Q: The target is the bacterial UPF0122 protein HYG85_00110: MSNIFKKTLLYDFYGELLTKHQKEIYELYHLNDFSLGEISEQLKISRQGVHDTLKRCEKQLENYENKLQLVDKFLINKQNVEKIYNYASEILDSFNEDKQSQEIVANRIVSIQETCNRILEDL

The starting nanobody is: QLQLVESGGGLVQAGGSLRLSCTASGSALVMGWFRQGPGKEREFVAVIRVSDGSTYYVDSVKGRFTISRDNAKNTLYLQMNSLKSEDTAVYYCAAYAKSGSIGRWYWGKGTRVTVSS

Structure prediction before any mutation:
């Protein structure tokens, strides 16, 4: 997973827990790819002030994720949905082969049921 | 849209206690309390993860405030003990909820808490 993707997810889930000032700086730096100098100039604060604010934001977002795990649960459920899709595709492919084992189809259906149960447990 | 209605604000003496309530019209993944003091930005107070009851508090309220939830009533609580003048603020209920594939934070109108010395 890319660093930008992770930073975006953390912000999507937890950005509202930051102050307005923190949100501004985080968005400019991580989402819009502004340099510390550009942010310093735009917001009329020191480069050190921008850097210190970013470090604080990043640590706060990580602390929220450590406790609430909204990003982790999202990613796990996304992976489980992808597994279900793949199992279903394999079942469909077996019908195209005409001589697919009933055992293979049954195993994929069981895997779908088990993966659905894992998703339901995380709800 | 998820709606949040706070209640329980009022005037209380320093050292006293107050319990805030927030009723939600639907399901949420996370619920919490924020506050905005006079001349200050809105700040985080406490959150609870609905699925397992895990909590997180801002340091200034640890040991004094307790967030909890009644699943049957879909109601969030904030028990505030050992109140200080610094706790004077408008308290907002907030919830993170999904509408389809998109999640967002929803906010109540707020309830005022005043702590007198």
């Amino acid at each position: 997973m890319s660093n930008i993707f992770k930073k975006t997810l953390l912000y999507d889930f937890y950005g509202e827990l930051l102050t307005k000032h923190q949100k501004e700086i985080y968005e400019l730096y991580h989402l819009n790819d502004f340099s510390l100098g550009e942010i310093s100039e735009q917001l009329k604060i020191s480069r050190q002030g921008v850097h210190d604010t970013l470090k604080r934001c990043e640590k706060q977002l990580e602390n929220y994720e450590n406790k609430l795990q909204l990003v982790d649960k999202f990613l796990i459920n996304k992976q489980n949905v992808e597994k279900i899709y793949n199992y279903a595709s394999e079942i469909l492919d077996s019908f195209n082969e005409d001589k697919q084992s009933q055992e293979i189809v049954a195993n994929r259906i069981v895997s779908i049921q088990e993966t659905c149960n894992r998703i339901l447990e995380d709800l | 849209q998820l709606q949040l209605v706070e209640s329980g604000g009022g005037l209380v003496q320093a050292g006293g206690s107050l319990r805030l309530s927030c009723t939600a019209s639907g399901s949420a993944l996370v619920m919490g309390w924020f506050r905005q003091g006079p001349g200050k930005e809105r700040e985080f107070v406490a959150v609870i993860r609905v699925s397992d009851g895990s909590t997180y508090y801002v340091d200034s309220v640890k040991g004094r405030f307790t967030i909890s939830r009644d699943n049957a009533k879909n109601t969030l609580y904030l028990q505030m003990n050992s109140l200080k003048s610094e706790d004077t603020a408008v308290y907002y209920c907030a919830a993170y909820a999904k509408s389809g594939s998109i999640g967002r934070w929803y906010w109540g109108k707020g309830t005022r808490v005043t702590v007198s010395s």

A: All structures and effects here come from comparing computed models, not from measurements.

Q: The first step makes the substitutions T55D and W105N in the binder. What happens?

A: Thr55 only grazes the target's Lys67, while Trp105 lies against target Glu16 and Leu17 and hydrogen-bonds to the backbone of Phe13. The pair is predicted to be deleterious. No reliable pose emerges, so lost contact around the tryptophan ring is only a possible cause.

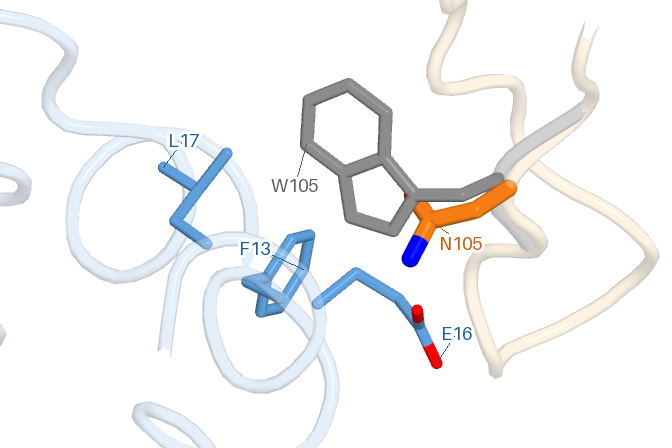
W105N overlaid on the earlier pose, with the old side chain gray, the new one orange, and target Phe13, Glu16 and Leu17 blue. In every panel, a dashed line is a polar contact in that particular model; a bond that most other predictions lack is treated as absent in the text.

Q: What about L29K with Y96R?

A: Leu29 brushes target Leu70, and Tyr96 rests on target Phe13. Predicted affinity decreases, and the starting design stays. The variant's placement is uncertain, but both substitutions bring charge near hydrophobic residues, which may be costly.

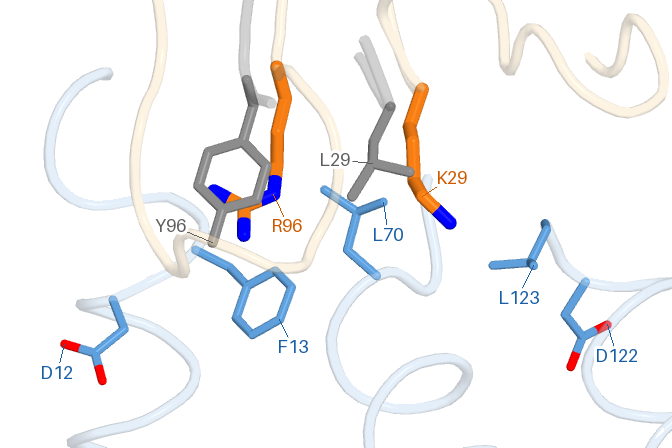
Y96R and L29K near target Asp12, Phe13 and Leu70.

Q: And Y56N with Y96K?

A: Tyr56 lies against target Tyr64 and Lys67, and Tyr96 against Phe13. This variant comes out behind in the prediction. Its contacts cannot be trusted, though removing two aromatic rings plausibly weakens packing at both patches.

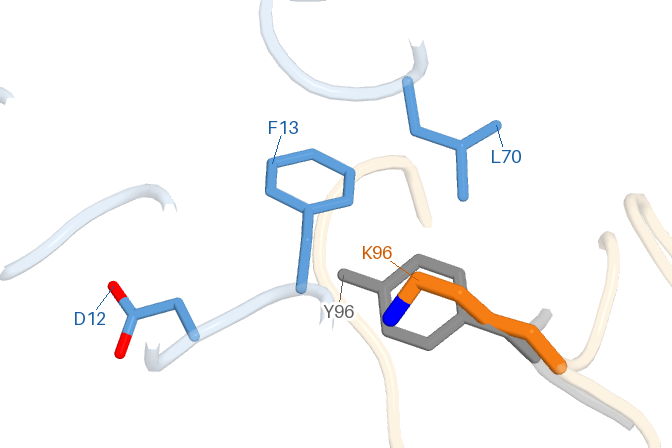
Y96K with target Asp12, Phe13 and Leu70.

Q: How do R49L, Y56F and W105Y fare?

A: Arg49 hydrogen-bonds to the backbone of target Leu68 and touches both that residue and the like-charged Lys73. Tyr56 meets target Tyr64 and Lys67, and Trp105 meets Phe13, Glu16 and Leu17. The result is expected to be a weaker binder, with no dependable pose. Leucine would relieve the charge repulsion, but its side chain cannot replace arginine's hydrogen bond, which may matter more.

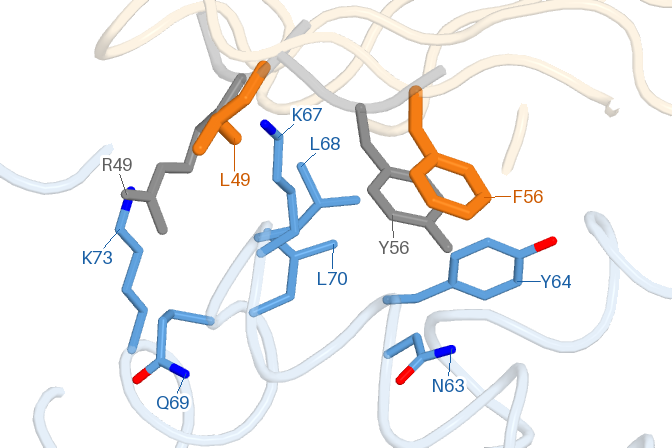
R49L and Y56F near target Tyr64, Lys67, Leu68 and Lys73.

Q: What do V30R, Y96D and I102L do?

A: Val30 sits against target Leu70 and Tyr96 against Phe13, while Ile102 has no consistent partner. Together the changes are predicted to diminish binding. The geometry is unresolved, but charged groups may be poor replacements at two nonpolar contacts.

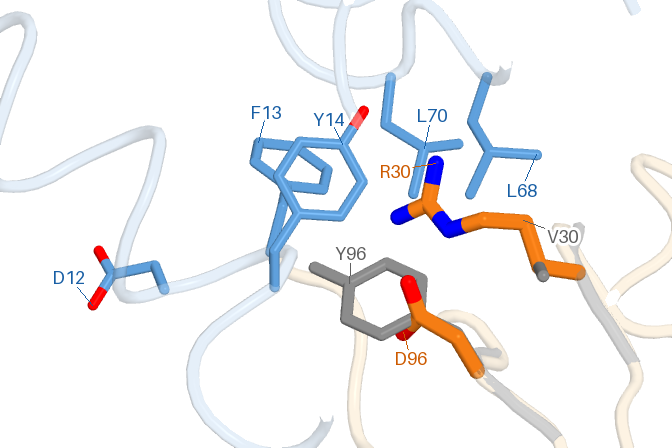
V30R and Y96D overlaid on the earlier pose, near target Phe13, Leu68 and Leu70.

Q: What about V30F with Y56D?

A: Val30 touches target Leu70, and Tyr56 covers Tyr64 and Lys67. Predicted affinity decreases, leaving the starting design in place. No clear pose forms. Phenylalanine might crowd the valine's site, or aspartate might be too short and polar to stand in for tyrosine.

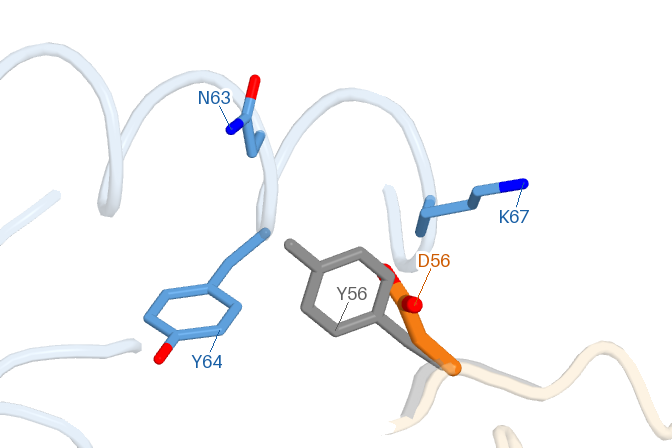
Y56D overlaid on the earlier pose, beside target Asn63, Tyr64 and Lys67.

Q: And S51D with K98I?

A: Ser51 makes only glancing contact with target Lys73, as does Lys98 with target Phe74. This step is predicted to be beneficial and becomes the best design so far. Asp51 forms a salt bridge with Lys73, whereas Ile98 makes no lasting contact. The bridge is the likelier contributor, perhaps offsetting the repulsion between Lys73 and the binder's Arg49, but neither substitution is tested alone.

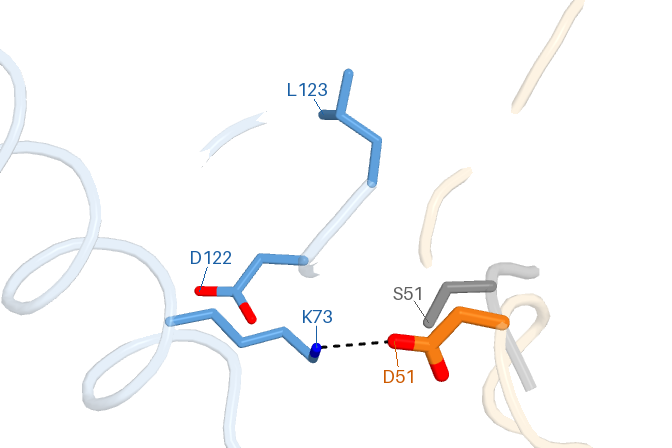
S51D with target Lys73, Asp122 and Leu123.

Q: From that design, what do R49Y, Y96L and W105R give?

A: Arg49 and Trp105 hydrogen-bond to the target backbone at Leu68 and Phe13 respectively, and Tyr96 now touches target Phe13 and Leu70. The variant comes out far behind in the prediction and cannot be placed reliably. Disturbing contacts on both target segments at once may be too much.

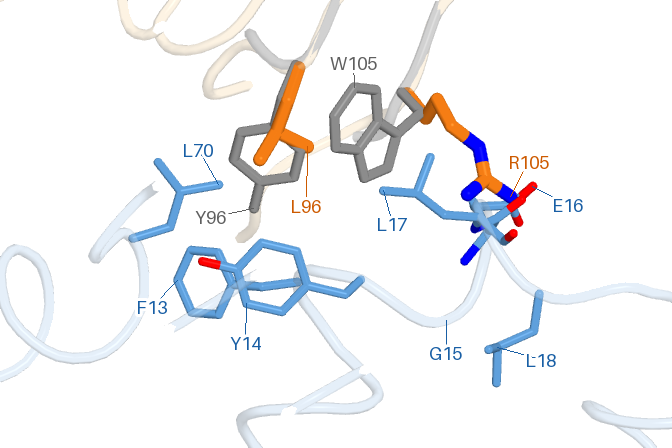
W105R and Y96L overlaid on the earlier pose, near target Phe13, Glu16 and Leu17.

Q: How about V30R with Y96Q?

A: Val30 nestles against target Leu68 and Leu70, and Tyr96 against Phe13 and Leu70. Predicted affinity decreases sharply. Without a trustworthy pose the cause is conjecture, but burying arginine's charge against two leucines would be expensive.

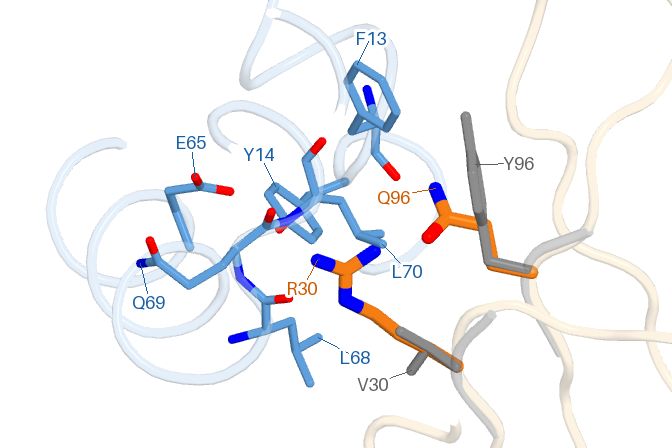
Y96Q and V30R overlaid on the earlier pose, near target Phe13, Leu68 and Leu70.

Q: What follows from Y56E, Y96M and W105D?

A: On the target, Tyr56 touches Asn63, Tyr64 and Lys67, Tyr96 touches Phe13 and Leu70, and Trp105 engages Phe13, Glu16 and Leu17. The combination is predicted to be strongly deleterious, and its binding mode is unclear. Three aromatic side chains disappear, and Asp105 could also repel the target's Glu16.

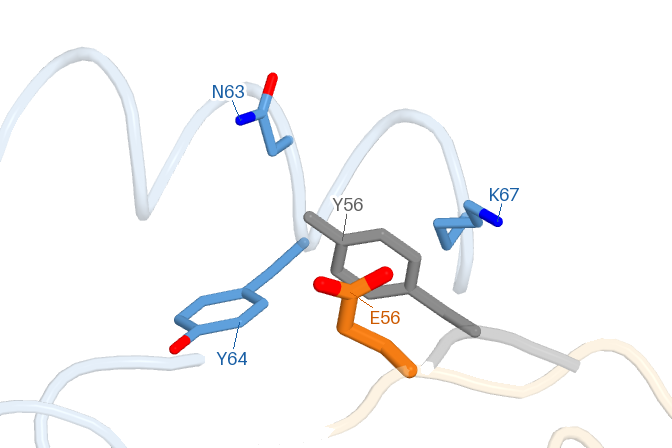
Y56E with target Asn63, Tyr64 and Lys67.

Q: And V30R, Y96L and I98K?

A: Val30 and Tyr96 between them cover target Phe13, Leu68 and Leu70, while Ile98 has no regular contact. This is expected to be a much weaker binder. No credible pose results, and arginine beside the target's leucines is again a suspect.

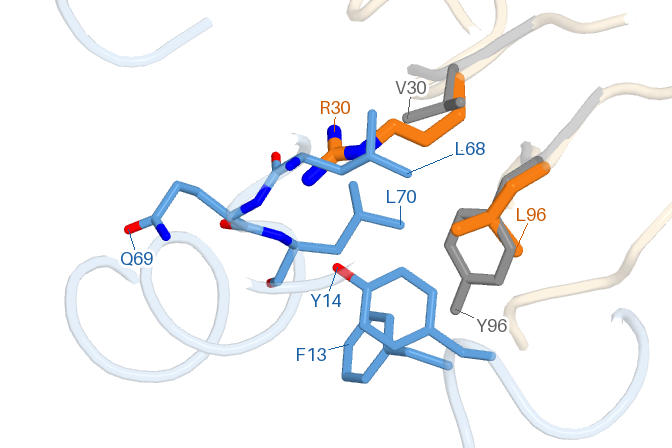
V30R and Y96L overlaid on the earlier pose, beside target Phe13, Leu68 and Leu70.

Q: What if V30R and Y96L come with D51S instead?

A: Val30 and Tyr96 cover that same hydrophobic patch, and Asp51 pairs with target Lys73. The step is predicted to diminish binding greatly, so the S51D and K98I design remains the best so far. The pose is uncertain, but serine cannot keep the salt bridge. Every variant with V30R has lost ground, although always alongside other substitutions.

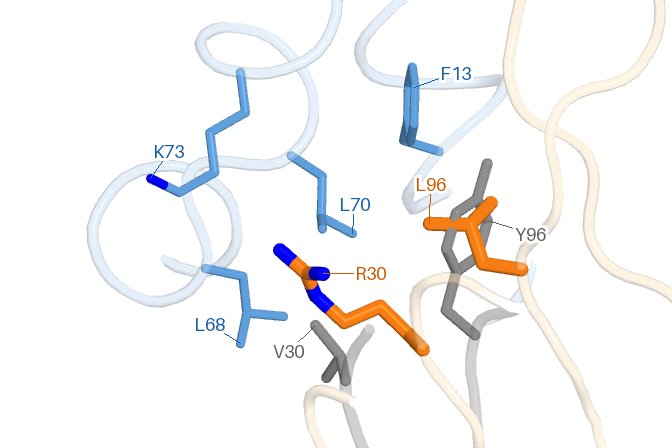
V30R and Y96L with target Phe13, Leu68, Leu70 and Lys73.

Q: How do Y96M and W105K fare?

A: Tyr96 leans on target Phe13 and Leu70. Trp105 bonds to the Phe13 backbone and lies along target Glu16 and Leu17. Predicted affinity decreases steeply, with no convincing pose. Lysine could in principle pair with Glu16, but these two flexible chains may fit the surface poorly.

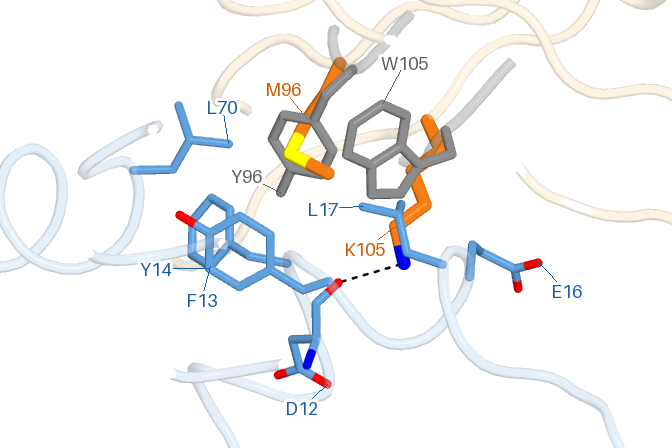
W105K and Y96M near target Phe13, Glu16, Leu17 and Leu70.

Q: What about Y96L with G103K?

A: Tyr96 touches target Phe13 and Leu70, while Gly103 has no stable contact. The pair is predicted to boost binding greatly and becomes the best design so far. Leu96 keeps the contact with Phe13, and Lys103 lies against target Phe13 and Phe74, although Trp105 loses its hydrogen bond. Lysine's long hydrocarbon stem probably supplies packing that glycine cannot. Y96L also appears in losing variants, which suggests that its companions matter, but neither change is isolated.

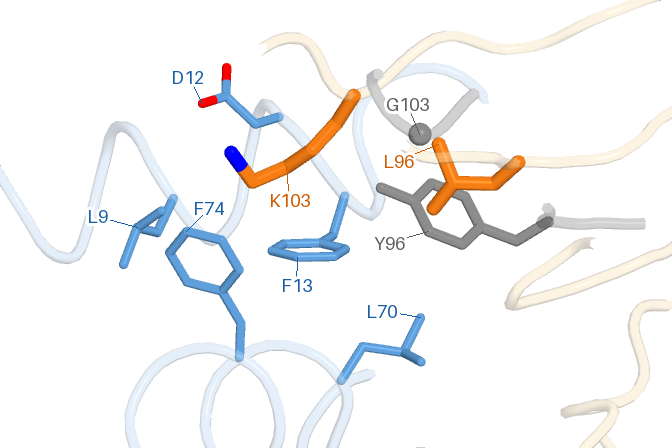
Y96L and G103K with target Phe13, Leu70 and Phe74.

Q: On that background, what do Y56P, I98V and W105M do?

A: Tyr56 rests on target Asn63, Tyr64 and Lys67, Ile98 skims Phe74, and Trp105 meets Glu16 and Leu17. The variant comes out far behind in the prediction and is dropped. Its contacts are unresolved, but proline removes a broad ring and may distort the binder's strand.

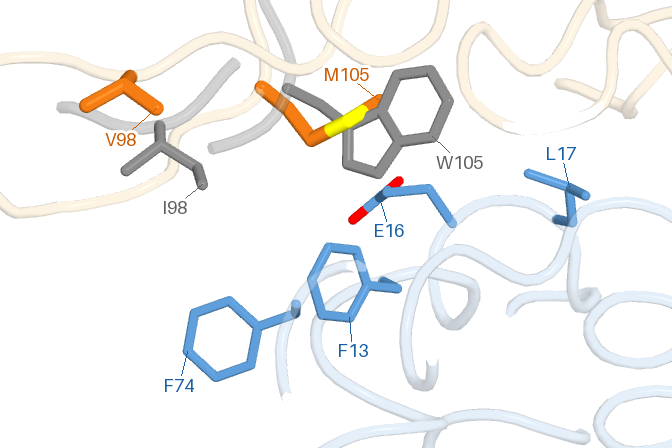
W105M and I98V overlaid on the earlier pose, near target Glu16, Leu17 and Phe74.

Q: And I98K with S99H?

A: Ile98 lightly touches target Phe74, and Ser99 has no steady partner. This step is predicted to be about neutral, so it is not carried forward. Lys98 just reaches target Asp122, His99 finds no consistent contact, and the binder's Lys103 leaves Phe74. These peripheral changes may be minor or may cancel out.

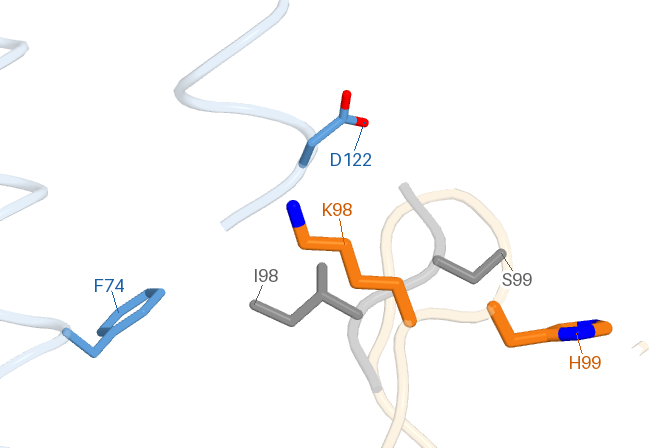
I98K and S99H with target Phe74 and Asp122.

Q: What happens with I98K, K103L and W105A?

A: Ile98 skims target Phe74, Lys103 lies on Phe13 and Phe74, and Trp105 on Glu16 and Leu17. Predicted affinity increases, making this the best design so far.

The binder shifts position. Lys98 hydrogen-bonds to the backbone of target Asp122 and touches both Asp122 and Leu123. Leu103 rests on target Phe13, and Ala105 sits against target Glu16, hydrogen-bonding to it through its own backbone. Elsewhere in the binder, Arg42 gains a hydrogen bond to the backbone of target Leu18, Val30 gains contact with Leu68, and Val47 trades Leu17 for Tyr64. Binder Phe34 and Phe44 lose their contacts with Glu16 and Leu17, respectively.

Removing the bulky tryptophan may let the binder settle differently, though the three substitutions share the credit.

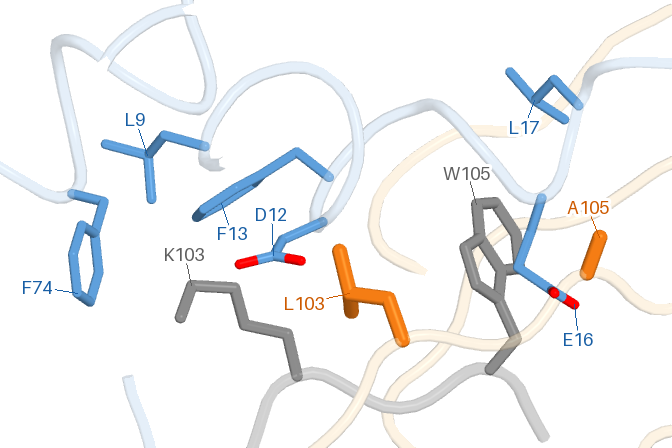
K103L and W105A near target Phe13, Glu16, Leu17 and Phe74.

Q: What about L103G with A105W?

A: Leu103 contacts target Phe13, and Ala105 has its backbone bond to target Glu16. Restoring the original residues is predicted to be strongly deleterious. The pose moves again: Gly103 only grazes target Asp12, and Trp105 touches Glu16 without that bond. Binder Phe34, Phe44 and Leu96 regain contacts, but the recent gains at Val30, Arg42 and Val47 vanish. Since Lys98 stays, this supports the value of Leu103 and Ala105 as a pair, without separating them.

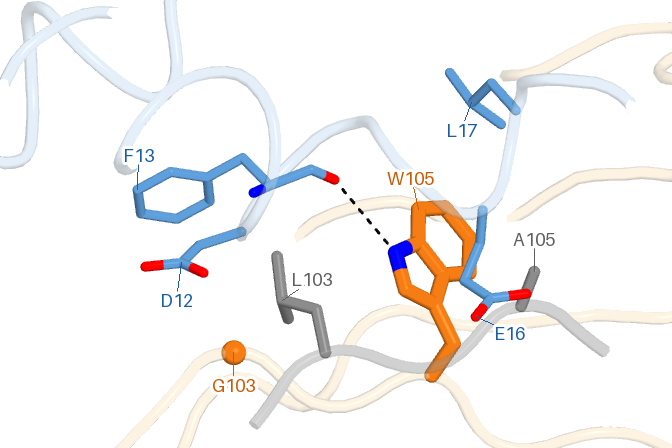
A105W and L103G with target Asp12, Phe13, Glu16 and Leu17.

Q: Which design is best overall?

A: It carries S51D, Y96L, G103L and W105A, with position 98 back to its original lysine, and is expected to be a much stronger binder than the start. Its sequence is: QLQLVESGGGLVQAGGSLRLSCTASGSALVMGWFRQGPGKEREFVAVIRVDDGSTYYVDSVKGRFTISRDNAKNTLYLQMNSLKSEDTAVYYCAALAKSGSILRAYWGKGTRVTVSS

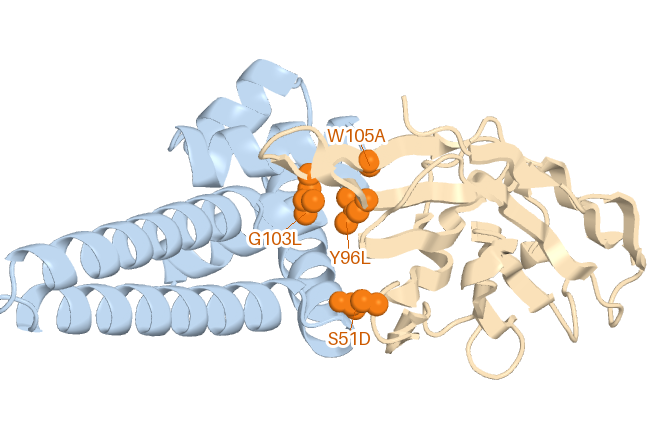
The final complex, with the target pale blue, the binder pale orange and side chains that differ from the start as orange spheres.

Q: What does this target want from a binder?

A: The predictions favor nonpolar coverage of its helices. In the confidently modelled final interface, binder Val30 and Val47 cover target Leu68, with Val30 also on Leu70. Binder Phe44, Val47 and Tyr56 meet target Tyr64, binder Phe34 and Leu96 meet Leu17, and binder Leu103 covers Phe13.

Polar contacts complete the fit. Binder Asp51 pairs with target Lys73, and binder Tyr56 hydrogen-bonds to Asn63. Long basic side chains reach the target's backbone: Arg42 at Leu18, Arg49 at Leu68 and Gln69, and Lys98 at Asp122. The predictions also favor a side chain with hydrocarbon reach at binder position 103, paired with a small alanine at 105 whose backbone can bond to target Glu16.

They disfavor arginine or phenylalanine at binder position 30, polar or charged residues at 96, and replacing Arg49 or Tyr56. Those warnings are inferences, since each comes from variants with several substitutions.